# Helices on a Methyltransferase: A Walk Through One Binder Design

Our target is an O-methyltransferase of family 3 from Bifidobacterium, possibly a single domain of it. Enzymes of this kind move a methyl group onto an oxygen atom of their substrate.

Target sequence: MTETTQESAGAAWALAEQQAQANEPEAQKRARTQAEQSNWPLSSAAQNQLLTFMTKALHATSVISVGTGSVLEALALAAGLDDNGQLTAVDSSARGITAIREQIGKINARPDDLQGGEDDSEKRQKHITLRAVNADPSVFLPRLNPSSYDLIVVSGDKDNYLPTFKQASYLLKDRGFIIFTDIIGSGVSTPDNTKPAIMRNLMESVEASDDFTSVLTATGTGLLIATRI

The binder is a 79-residue minibinder with three helices, and this is where we begin.

Starting binder sequence: SEIGKQLYKFLLQDLAGFDYFITRPLEEGIVTEEDFEAFLALAKKMLENGPTPEELEELNRMQKRVYMKWLDALEAAQS

Modelled complex:
Amino acid sequence: MTETTQESAGAAWALAEQQAQANEPEAQKRARTQAEQSNWPLSSAAQNQLLTFMTKALHATSVISVGTGSVLEALALAAGLDDNGQLTAVDSSARGITAIREQIGKINARPDDLQGGEDDSEKRQKHITLRAVNADPSVFLPRLNPSSYDLIVVSGDKDNYLPTFKQASYLLKDRGFIIFTDIIGSGVSTPDNTKPAIMRNLMESVEASDDFTSVLTATGTGLLIATRI
Amino acid sequence: SEIGKQLYKFLLQDLAGFDYFITRPLEEGIVTEEDFEAFLALAKKMLENGPTPEELEELNRMQKRVYMKWLDALEAAQS
């Protein structure tokens, strides 16, 4: 019974991920293929569809991406931004920042690829401003203007998670969101990259905060989504 | 509607992921059969009738509780 239940849940999760990947916009499909071929970090397509959805729902014009866990996340955020929106990507990895610059540059040259499948009535010329910063996020983020961002997404190196949360009330607009990705880890059965002590400290800090309310979701490899009260 | 379809899709993905997440901790003795049965009952109700705000809050509390137990077990295994 338990083994059969585990197999069914794993198959359902894998099917949802397969369907999400099949529905990715062309720019994301190409970036995923490149990342696979180059052994660059990947992210769940289901997660990225949720990131795009939330970015659109917020009518976001200014988004911060901390950590370059995956170029795919940057593309998903860009797809969700309003026209002339700004994506600020900050990470200490030069390789990740360079990859994001390349992918966003391609999208700005061919905007139709960003939106996915096209109906003529839905085609739009959209331009995204990228501020790609190769720096330690803990040094860079305090230098940004207060209360100026709709959404912060934190990915990649778990060491950035709690320090970024500590900046969130300074950086976010009222009702702004901070989202922490990959909180379960790479794949549901692979706990070794979870960094449990770091993640406990994050969860405790978010739960103790008077400034935020949060939800945990198992979409993709797990998200903690917090909004300013 | 398209928004409703997207929200239902995200609910399905969340429930599938959490079902897999709970099943593994159940087999490792981290969570109880009671936790698993409670999750299944809640998921079934939400999928059949659409989620209520109260059910979403209950799911959130359940997921956070199980996640914290899972972190405790991972940390113990690493020490």

Helices 1 and 3 do most of the touching. On helix 1, L7 and F10 rest on the target's F53, D14 hydrogen-bonds around T217 and A218, and Y20 lies over A9 and G10. On helix 3, K64 pairs with the target's E207, Y67 sits among I183, M203 and L216, and L71, L74 and E75 line up along P196, with D72 and E75 both reaching R200. Helix 2 mostly stays back, with F36 near T5.

Everything here, from the poses to the gains, losses and ties, is a computed estimate and not a laboratory measurement. Each trial is compared with the template, meaning the best design so far.

## Trial 1: D14S/G17Q

Both swaps are on helix 1. D14 hydrogen-bonds to the target's T217 and to the backbone of A218, while G17 only grazes W13 and A218. What happens if the acid becomes a small serine and the glycine gains a long polar arm?

The double swap comes out behind in the prediction, so the template stays. S14 has no steady contact. Q17 takes over the hydrogen bonds to T217 and the A218 backbone, but the binder shifts, and Q6 and L7 both leave F53. That lost packing may be what costs it.

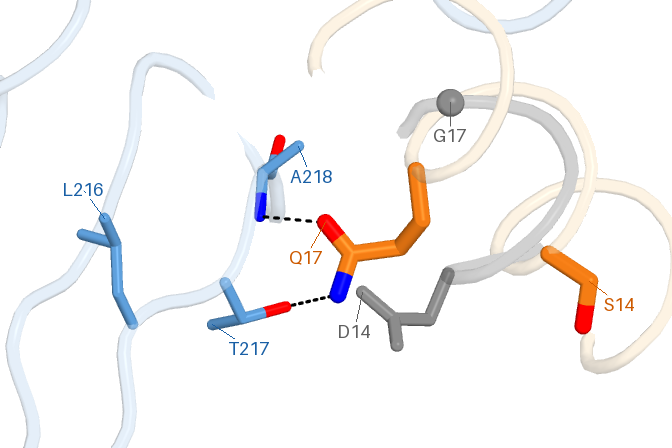
Close-up of D14S/G17Q near the target's L216, T217 and A218, with the old side chains gray, the new ones orange, the target's residues blue, and the old binder laid onto the new pose. Dashes in these pictures mark polar contacts in a single prediction; the description keeps to bonds found in a majority of the models.

## Trial 2: E27H/K64L/Y67F/L71A

E27, at the end of helix 1, leans on the target's T2. The other three are on helix 3: K64 forms a salt bridge with E207 and hydrogen bonds at S214, Y67 bonds to the backbone of I183 and covers M203 and L216, and L71 sits on P196, M199 and R200.

Predicted binding is far weaker, and the template is kept. The model doesn't settle on a pose it can trust, so there are no new contacts to read. One plausible factor is that L64 cannot pair with the negative charge of E207, but four swaps arrived together.

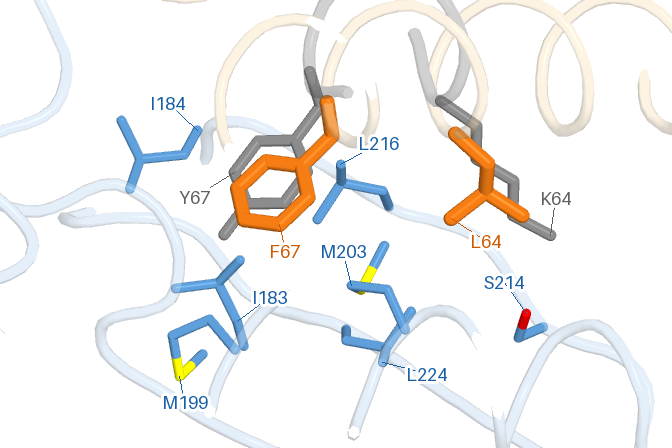
Close-up of K64L/Y67F near the target's I183, I184, M199, M203, S214, L216 and L224.

## Trial 3: Y67N/L71F

Now two helix 3 positions change on their own. Y67 spans I183, M203 and L216, and L71 covers P196, M199 and R200. One swap brings in a small polar side chain, the other a larger aromatic one.

Computed binding goes down by a large margin, and the template holds. F71 actually gains neighbours, reaching I183 and M203 as well. N67 keeps M203 and L216 but loses I183 entirely, including the hydrogen bond to its backbone. A polar asparagine probably suits this greasy patch poorly, though the pair can't be separated.

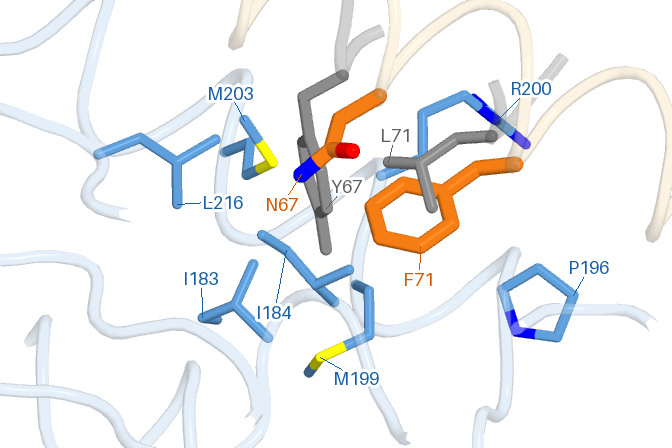
Close-up of Y67N/L71F near the target's I183, I184, P196, M199, R200, M203 and L216.

## Trial 4: D14Q/F18H/K64N/D72N

D14 holds T217 and A218, and F18, also on helix 1, merely brushes A218. On helix 3, K64 pairs with E207 and D72 pairs with R200.

This one lands far behind in the prediction, leaving the template unchanged. Q14 moves to W13 and T219, and H18 rests on A218. N64 and N72 still hydrogen-bond to E207 and R200, but neither carries a charge, so two salt bridges are gone. That is a likely contributor, alongside a shifted pose in which F10 loses Q49.

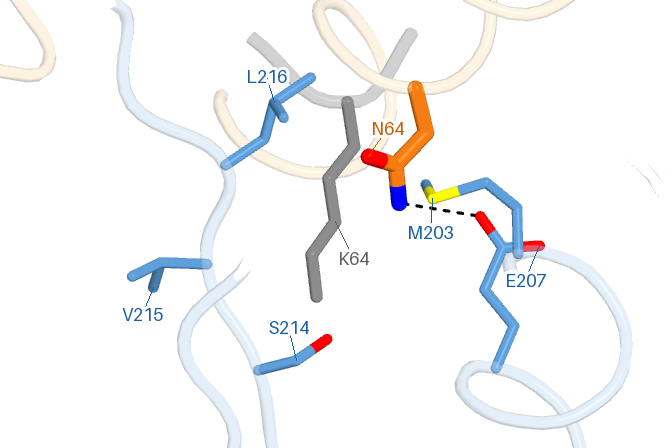
Close-up of K64N near the target's M203, E207, S214, V215 and L216.

## Trial 5: L7R/K9G

Near the start of helix 1, L7 packs against the target's F53, and K9 hydrogen-bonds to Q49. The swaps put a charge at 7 and remove the side chain at 9.

The prediction is worse, and the template stays. R7 finds a salt bridge with E118, and G9 still reaches Q49 through its own backbone. But F53 loses both L7 and Q6, and D14 gives up part of its hold on T217 and A218. A charged arginine is probably a poor replacement for a greasy leucine beside an aromatic ring.

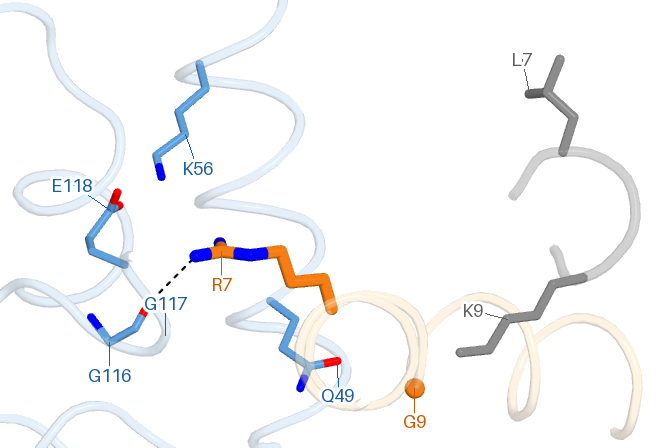
Close-up of L7R/K9G near the target's Q49, K56, G116, G117 and E118, with the old binder laid onto the new pose.

## Trial 6: Q13L/A16L

Mid-helix 1, the binder's Q13 skims several target residues, among them A46, Q49 and T219, while its A16 sits on the target's A12. Both become leucine.

Predicted binding is weaker, so the template carries on. L13 only skims W13, and L16 touches nothing steadily. The whole pose shifts, with L7 and F10 coming off F53. The extra bulk at 16 may not fit where a small alanine did.

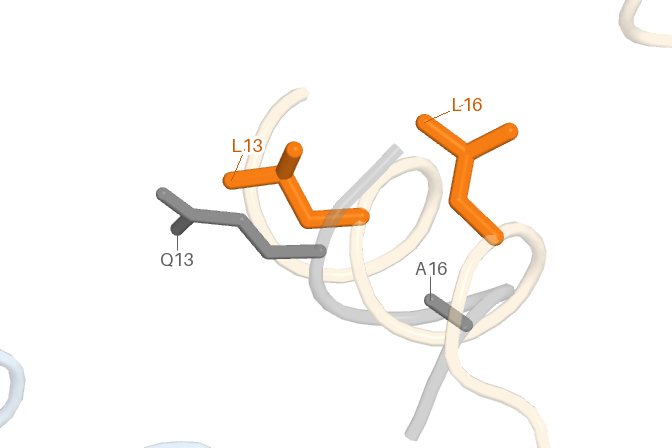
Close-up of Q13L/A16L, with the old binder laid onto the new pose and no target residue close enough to be drawn.

## Trial 7: E27Y/N60D

E27 leans on T2 from the end of helix 1. On helix 3, N60 hydrogen-bonds to the backbone of S214 and L216 and packs against V215. The second swap is subtle: nearly the same shape, but now with a negative charge.

Computed binding goes up by a large margin, and E27Y/N60D becomes the new template. Oddly, the contacts thin out. D60 keeps V215 and the L216 backbone but drops S214, and Y27 just brushes the target's E3 and Q6. The contacts don't explain the gain, and the two swaps can't be told apart.

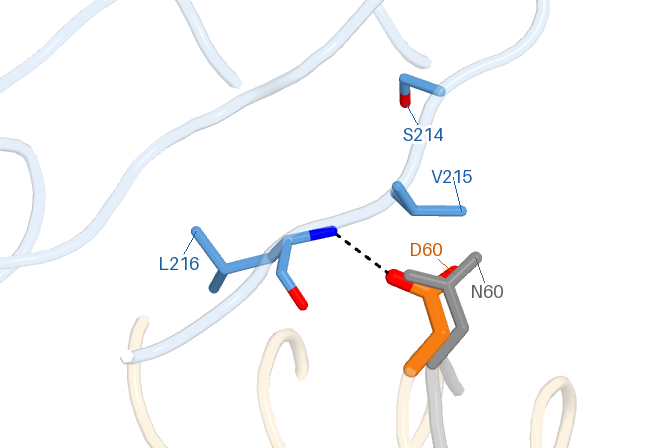
Close-up of N60D near the target's S214, V215 and L216.

## Trial 8: K9L/D14S/A16S/Y27K

Four helix 1 swaps go onto the new template. K9 and Y27 have only light contacts, at Q49 and at E3 and Q6. D14 holds T217 and A218, and the binder's A16 sits on A12.

The result is much weaker predicted binding, and the template is unchanged. S14 has no steady partner, S16 moves to W13, and L9 and K27 touch lightly. The pose shifts too: F21 gains L216 and T217, but F10 loses Q49 and F53. Losing that aromatic packing may weigh most, though no single swap can be blamed.

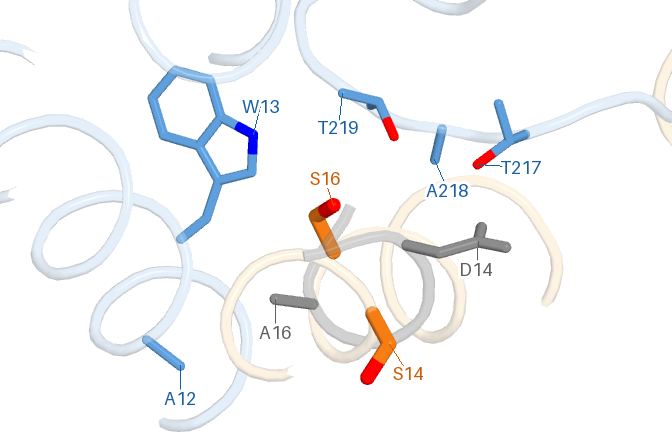
Close-up of D14S/A16S near the target's A12, W13, T217, A218 and T219.

## Trial 9: D60S/Q63K

On helix 3, D60 packs against V215 and hydrogen-bonds to the L216 backbone, while Q63 skims L216, T217 and A218.

The prediction is essentially level, so the template stays. S60 repeats both of D60's contacts, plausibly because it too is small and polar. K63 adds packing on L216 and a hydrogen bond to its backbone, while Y67 loses L216 and F36 loses M1.

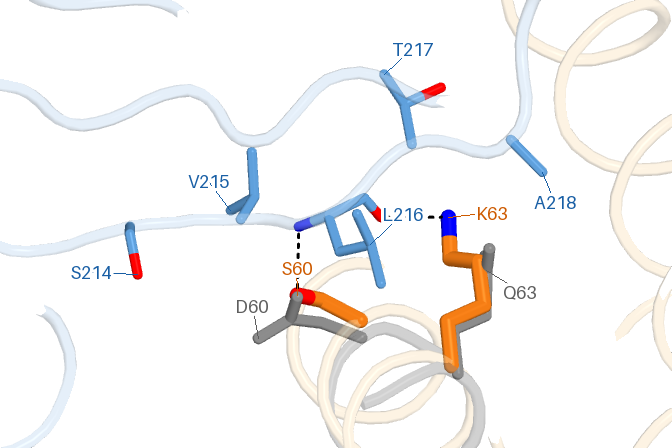
Close-up of D60S/Q63K near the target's S214, V215, L216, T217 and A218.

## Trial 10: Q63Y/Y67G

Q63 makes light contact around L216 to A218. Y67 now covers I183, I184, M203 and L216, with a hydrogen bond to the I183 backbone. One position gains a ring and the other loses its side chain.

Predicted binding drops sharply, and the template remains. Y63 settles on A218, but G67 keeps only a faint touch on I184. Glycine has no side chain to cover that greasy patch, which is the likeliest reason. D14 also lets go of T217.

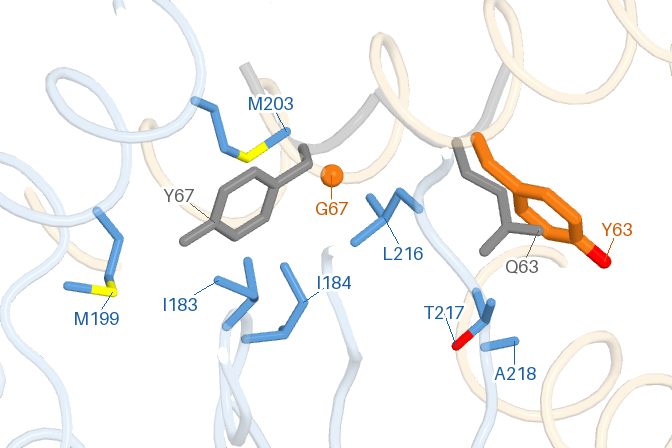
Close-up of Q63Y/Y67G near the target's I183, I184, M199, M203, L216, T217 and A218.

## Trial 11: Y27E/L71A

Y27 grazes E3 and Q6. L71 packs against P196, M199 and R200, and alanine would strip most of that away.

The computed outcome is a tie, and the template is retained. E27 touches nothing steadily, and A71 only skims P196 and R200. Elsewhere, Q63 gains L216 and K64 gains M203, while Y67 loses its bond to the I183 backbone. These gains may offset the losses.

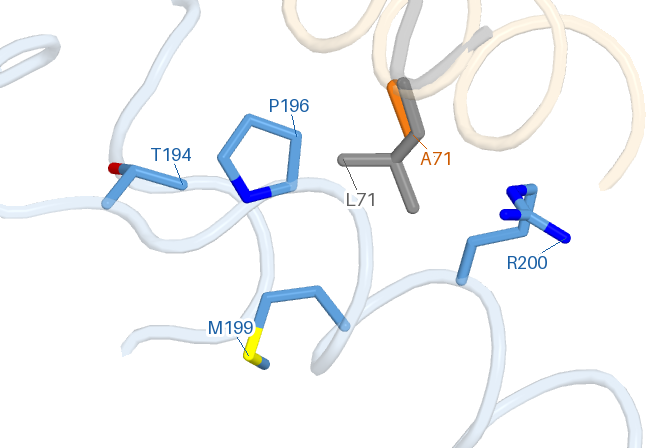
Close-up of L71A near the target's T194, P196, M199 and R200.

## Trial 12: Q6E/L7F/Q13R/D60Y

Q6 and L7 both pack against F53, Q13 sits on T219, and D60 holds V215 and the L216 backbone.

This set falls far behind in the prediction, so the template stands. E6 and F7 have no steady contact, leaving F53 without either neighbour. R13 hydrogen-bonds to Q49, and Y60 keeps V215 but not the bond to L216. The loss of packing at F53 is a reasonable suspect, though not an isolated one.

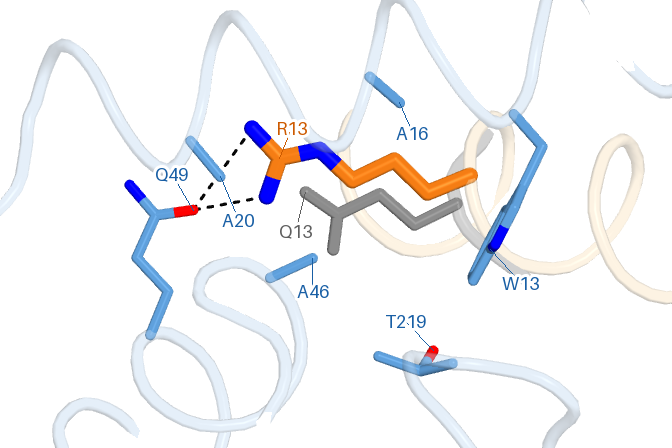
Close-up of Q13R near the target's W13, A16, A20, A46, Q49 and T219.

## Trial 13: F18N/Y27Q/E33R/E75N

F18, Y27 and helix 2's E33 all have slight contacts, with A218, with E3 and Q6, and with M1. E75 on helix 3 does more, packing on P196 and A197 and forming a salt bridge with R200.

Computed binding falls a long way, and the template is kept. N75 still covers P196 and A197 and bonds to the A197 backbone, but it has no charge to offer R200, which may contribute. Q27 now packs against the target's Q6, while N18 and R33 still only brush their neighbours.

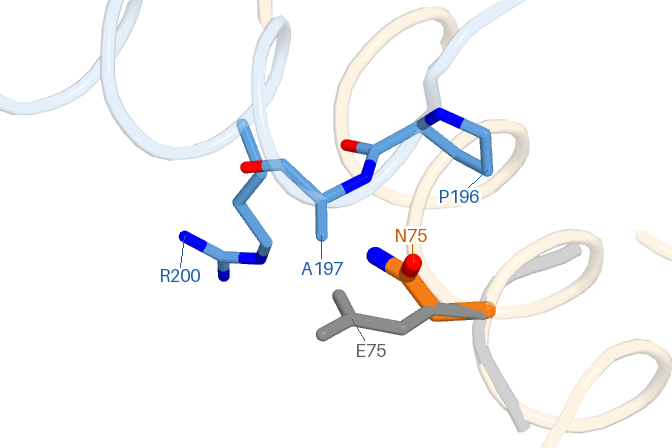
Close-up of E75N near the target's P196, A197 and R200.

## Trial 14: F18Q/E33I

Here are two lightly engaged positions again: F18 beside A218, and E33 beside M1.

Even so, the prediction is far weaker, and the template doesn't move. Q18 packs more firmly on A218, I33 touches nothing steadily, Y20 loses A9 and F36 loses M1. Those changes look too small to account for such a drop. F18 might matter within the binder itself, but the contacts can't show that.

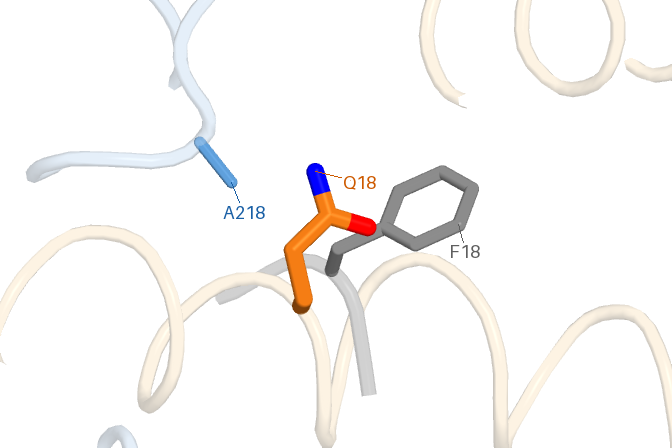
Close-up of F18Q near the target's A218.

## Trial 15: P25N/Y27K/L47I/Y67L

P25 on helix 1 and L47 on helix 2 have no steady target contact, and Y27 has only a faint one. Y67 is the engaged residue, over I183, I184, M203 and L216 and bonded to the I183 backbone.

The set comes out ahead in the prediction, and all four swaps enter the template. L67 gives up the hydrogen bond and I184 but still covers I183, M203 and L216. Leucine may suit this patch because it is greasy throughout. K27 now packs against the target's Q6. None of the four is isolated, so the credit stays shared.

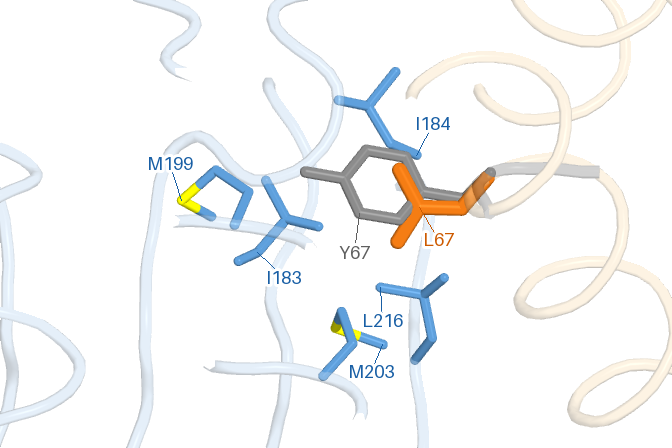
Close-up of Y67L near the target's I183, I184, M199, M203 and L216.

## Trial 16: F18N/Y20F/K64V/W70F

F18 skims A218, and Y20 packs on A9, G10 and W13. On helix 3, K64 joins E207 and S214, and W70 covers I184 and T194.

Predicted binding is weaker, and the template holds. F20 keeps its neighbours and adds S186 and G187, and N18 rests on A218. But F70 loses steady contact, and V64 retains only L216. Without a positive charge at 64, E207 loses its partner, a likely part of the cost.

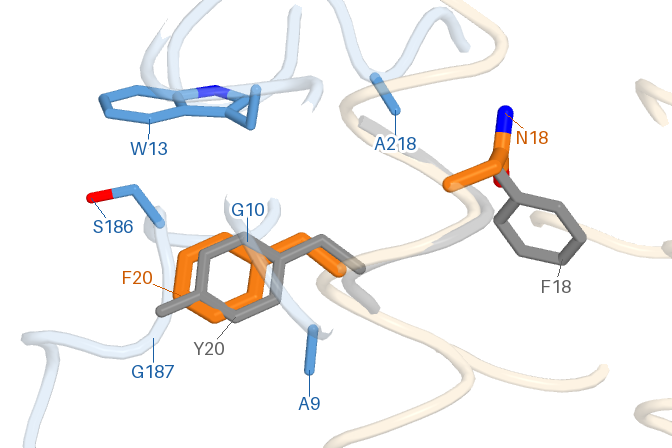
Close-up of F18N/Y20F near the target's A9, G10, W13, S186, G187 and A218.

## Trial 17: D14A/Q78E

D14 still bonds to T217 and the A218 backbone. Q78, near the end of helix 3, packs on P196.

There is no real change in computed binding, so the template stays. A14 merely skims T217, A218 and T219. E78 covers P191 and P196, though it sits near the like charge of D192. D14's hydrogen bonds may add little overall, unless the other swap is hiding their loss.

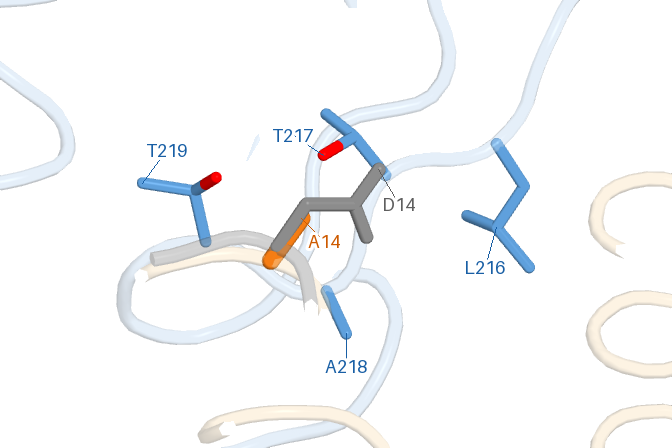
Close-up of D14A near the target's L216, T217, A218 and T219.

## Trial 18: Y20V/F21V

Late in helix 1, Y20 packs on A9, G10 and W13, and F21 packs on I184. Both aromatics become the smaller valine.

The prediction barely separates the two designs, and the template is kept. V20 holds only W13, while V21 keeps I184 and adds S186. The binder's A16 gains W13 and L67 gains I184, but Q63 loses its bond to the L216 backbone. Valine is still greasy, which may be enough here.

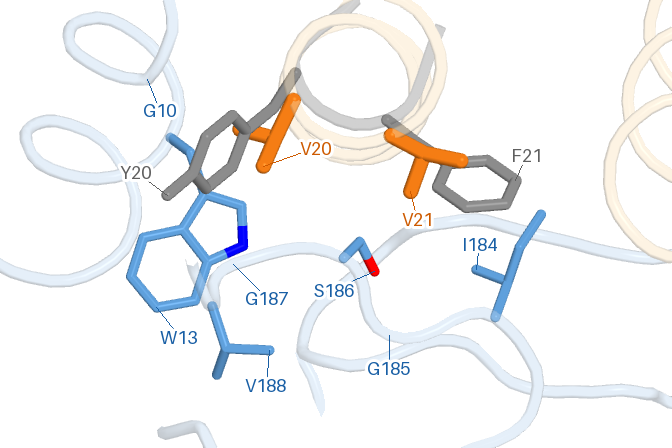
Close-up of Y20V/F21V near the target's G10, W13, I184, G185, S186, G187 and V188.

## The design that leads

The overall best is the template from trial 15. It differs from the start by P25N/E27K/L47I/N60D/Y67L, and its predicted binding is far stronger than the starting design's.

Final binder sequence: SEIGKQLYKFLLQDLAGFDYFITRNLKEGIVTEEDFEAFLALAKKMIENGPTPEELEELDRMQKRVLMKWLDALEAAQS

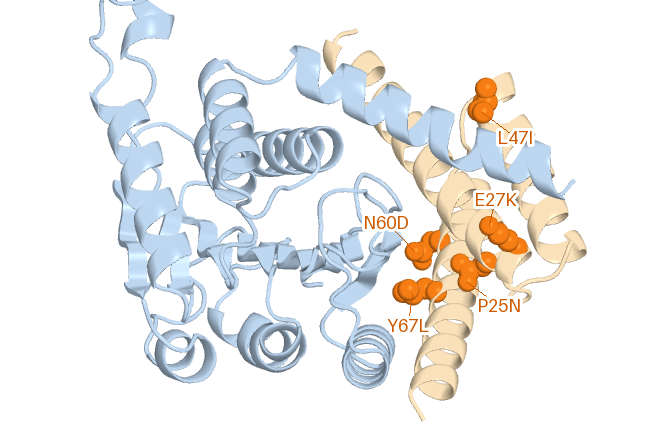
The whole final complex, with the target pale blue, the binder pale orange, and the side chains that differ from the start shown as orange spheres.

## What this target wants from a binder

The predictions favor a greasy face on helix 1, with L7 and F10 against the target's F53. Both replacements at 7, arginine and phenylalanine, lost that contact and sat in weaker designs. Position 16 looks best kept as alanine, since leucine and serine both came in losing sets. Positions 20 and 21 seem more forgiving, because valine at both cost nothing clear.

On helix 3, the predictions favor a positive charge at 64, facing E207. Leucine, asparagine and valine there all came in weaker sets, though never alone. Position 67 seems to want a greasy side chain over I183, M203 and L216. Leucine sits in the best design, while asparagine and glycine came with large losses. Phenylalanine also came in a losing set, but without a pose to interpret. Position 60 appears to want something small and polar: aspartate came with the largest gain, serine held level, and tyrosine arrived in a losing set. Acids at 72 and 75 are worth keeping for R200, since neutral swaps at each came in much weaker designs.

Some contacts matter less than they look. Alanine was tolerated at 14 and, in the later template, at 71. Conversely, F18 hardly meets the target, yet every set that replaced it with a polar residue lost ground. The predictions favor leaving it alone, for reasons the contacts don't reveal.

Most swaps came in groups, so these are leanings, not rules. Whether any of these designs truly binds is still unknown.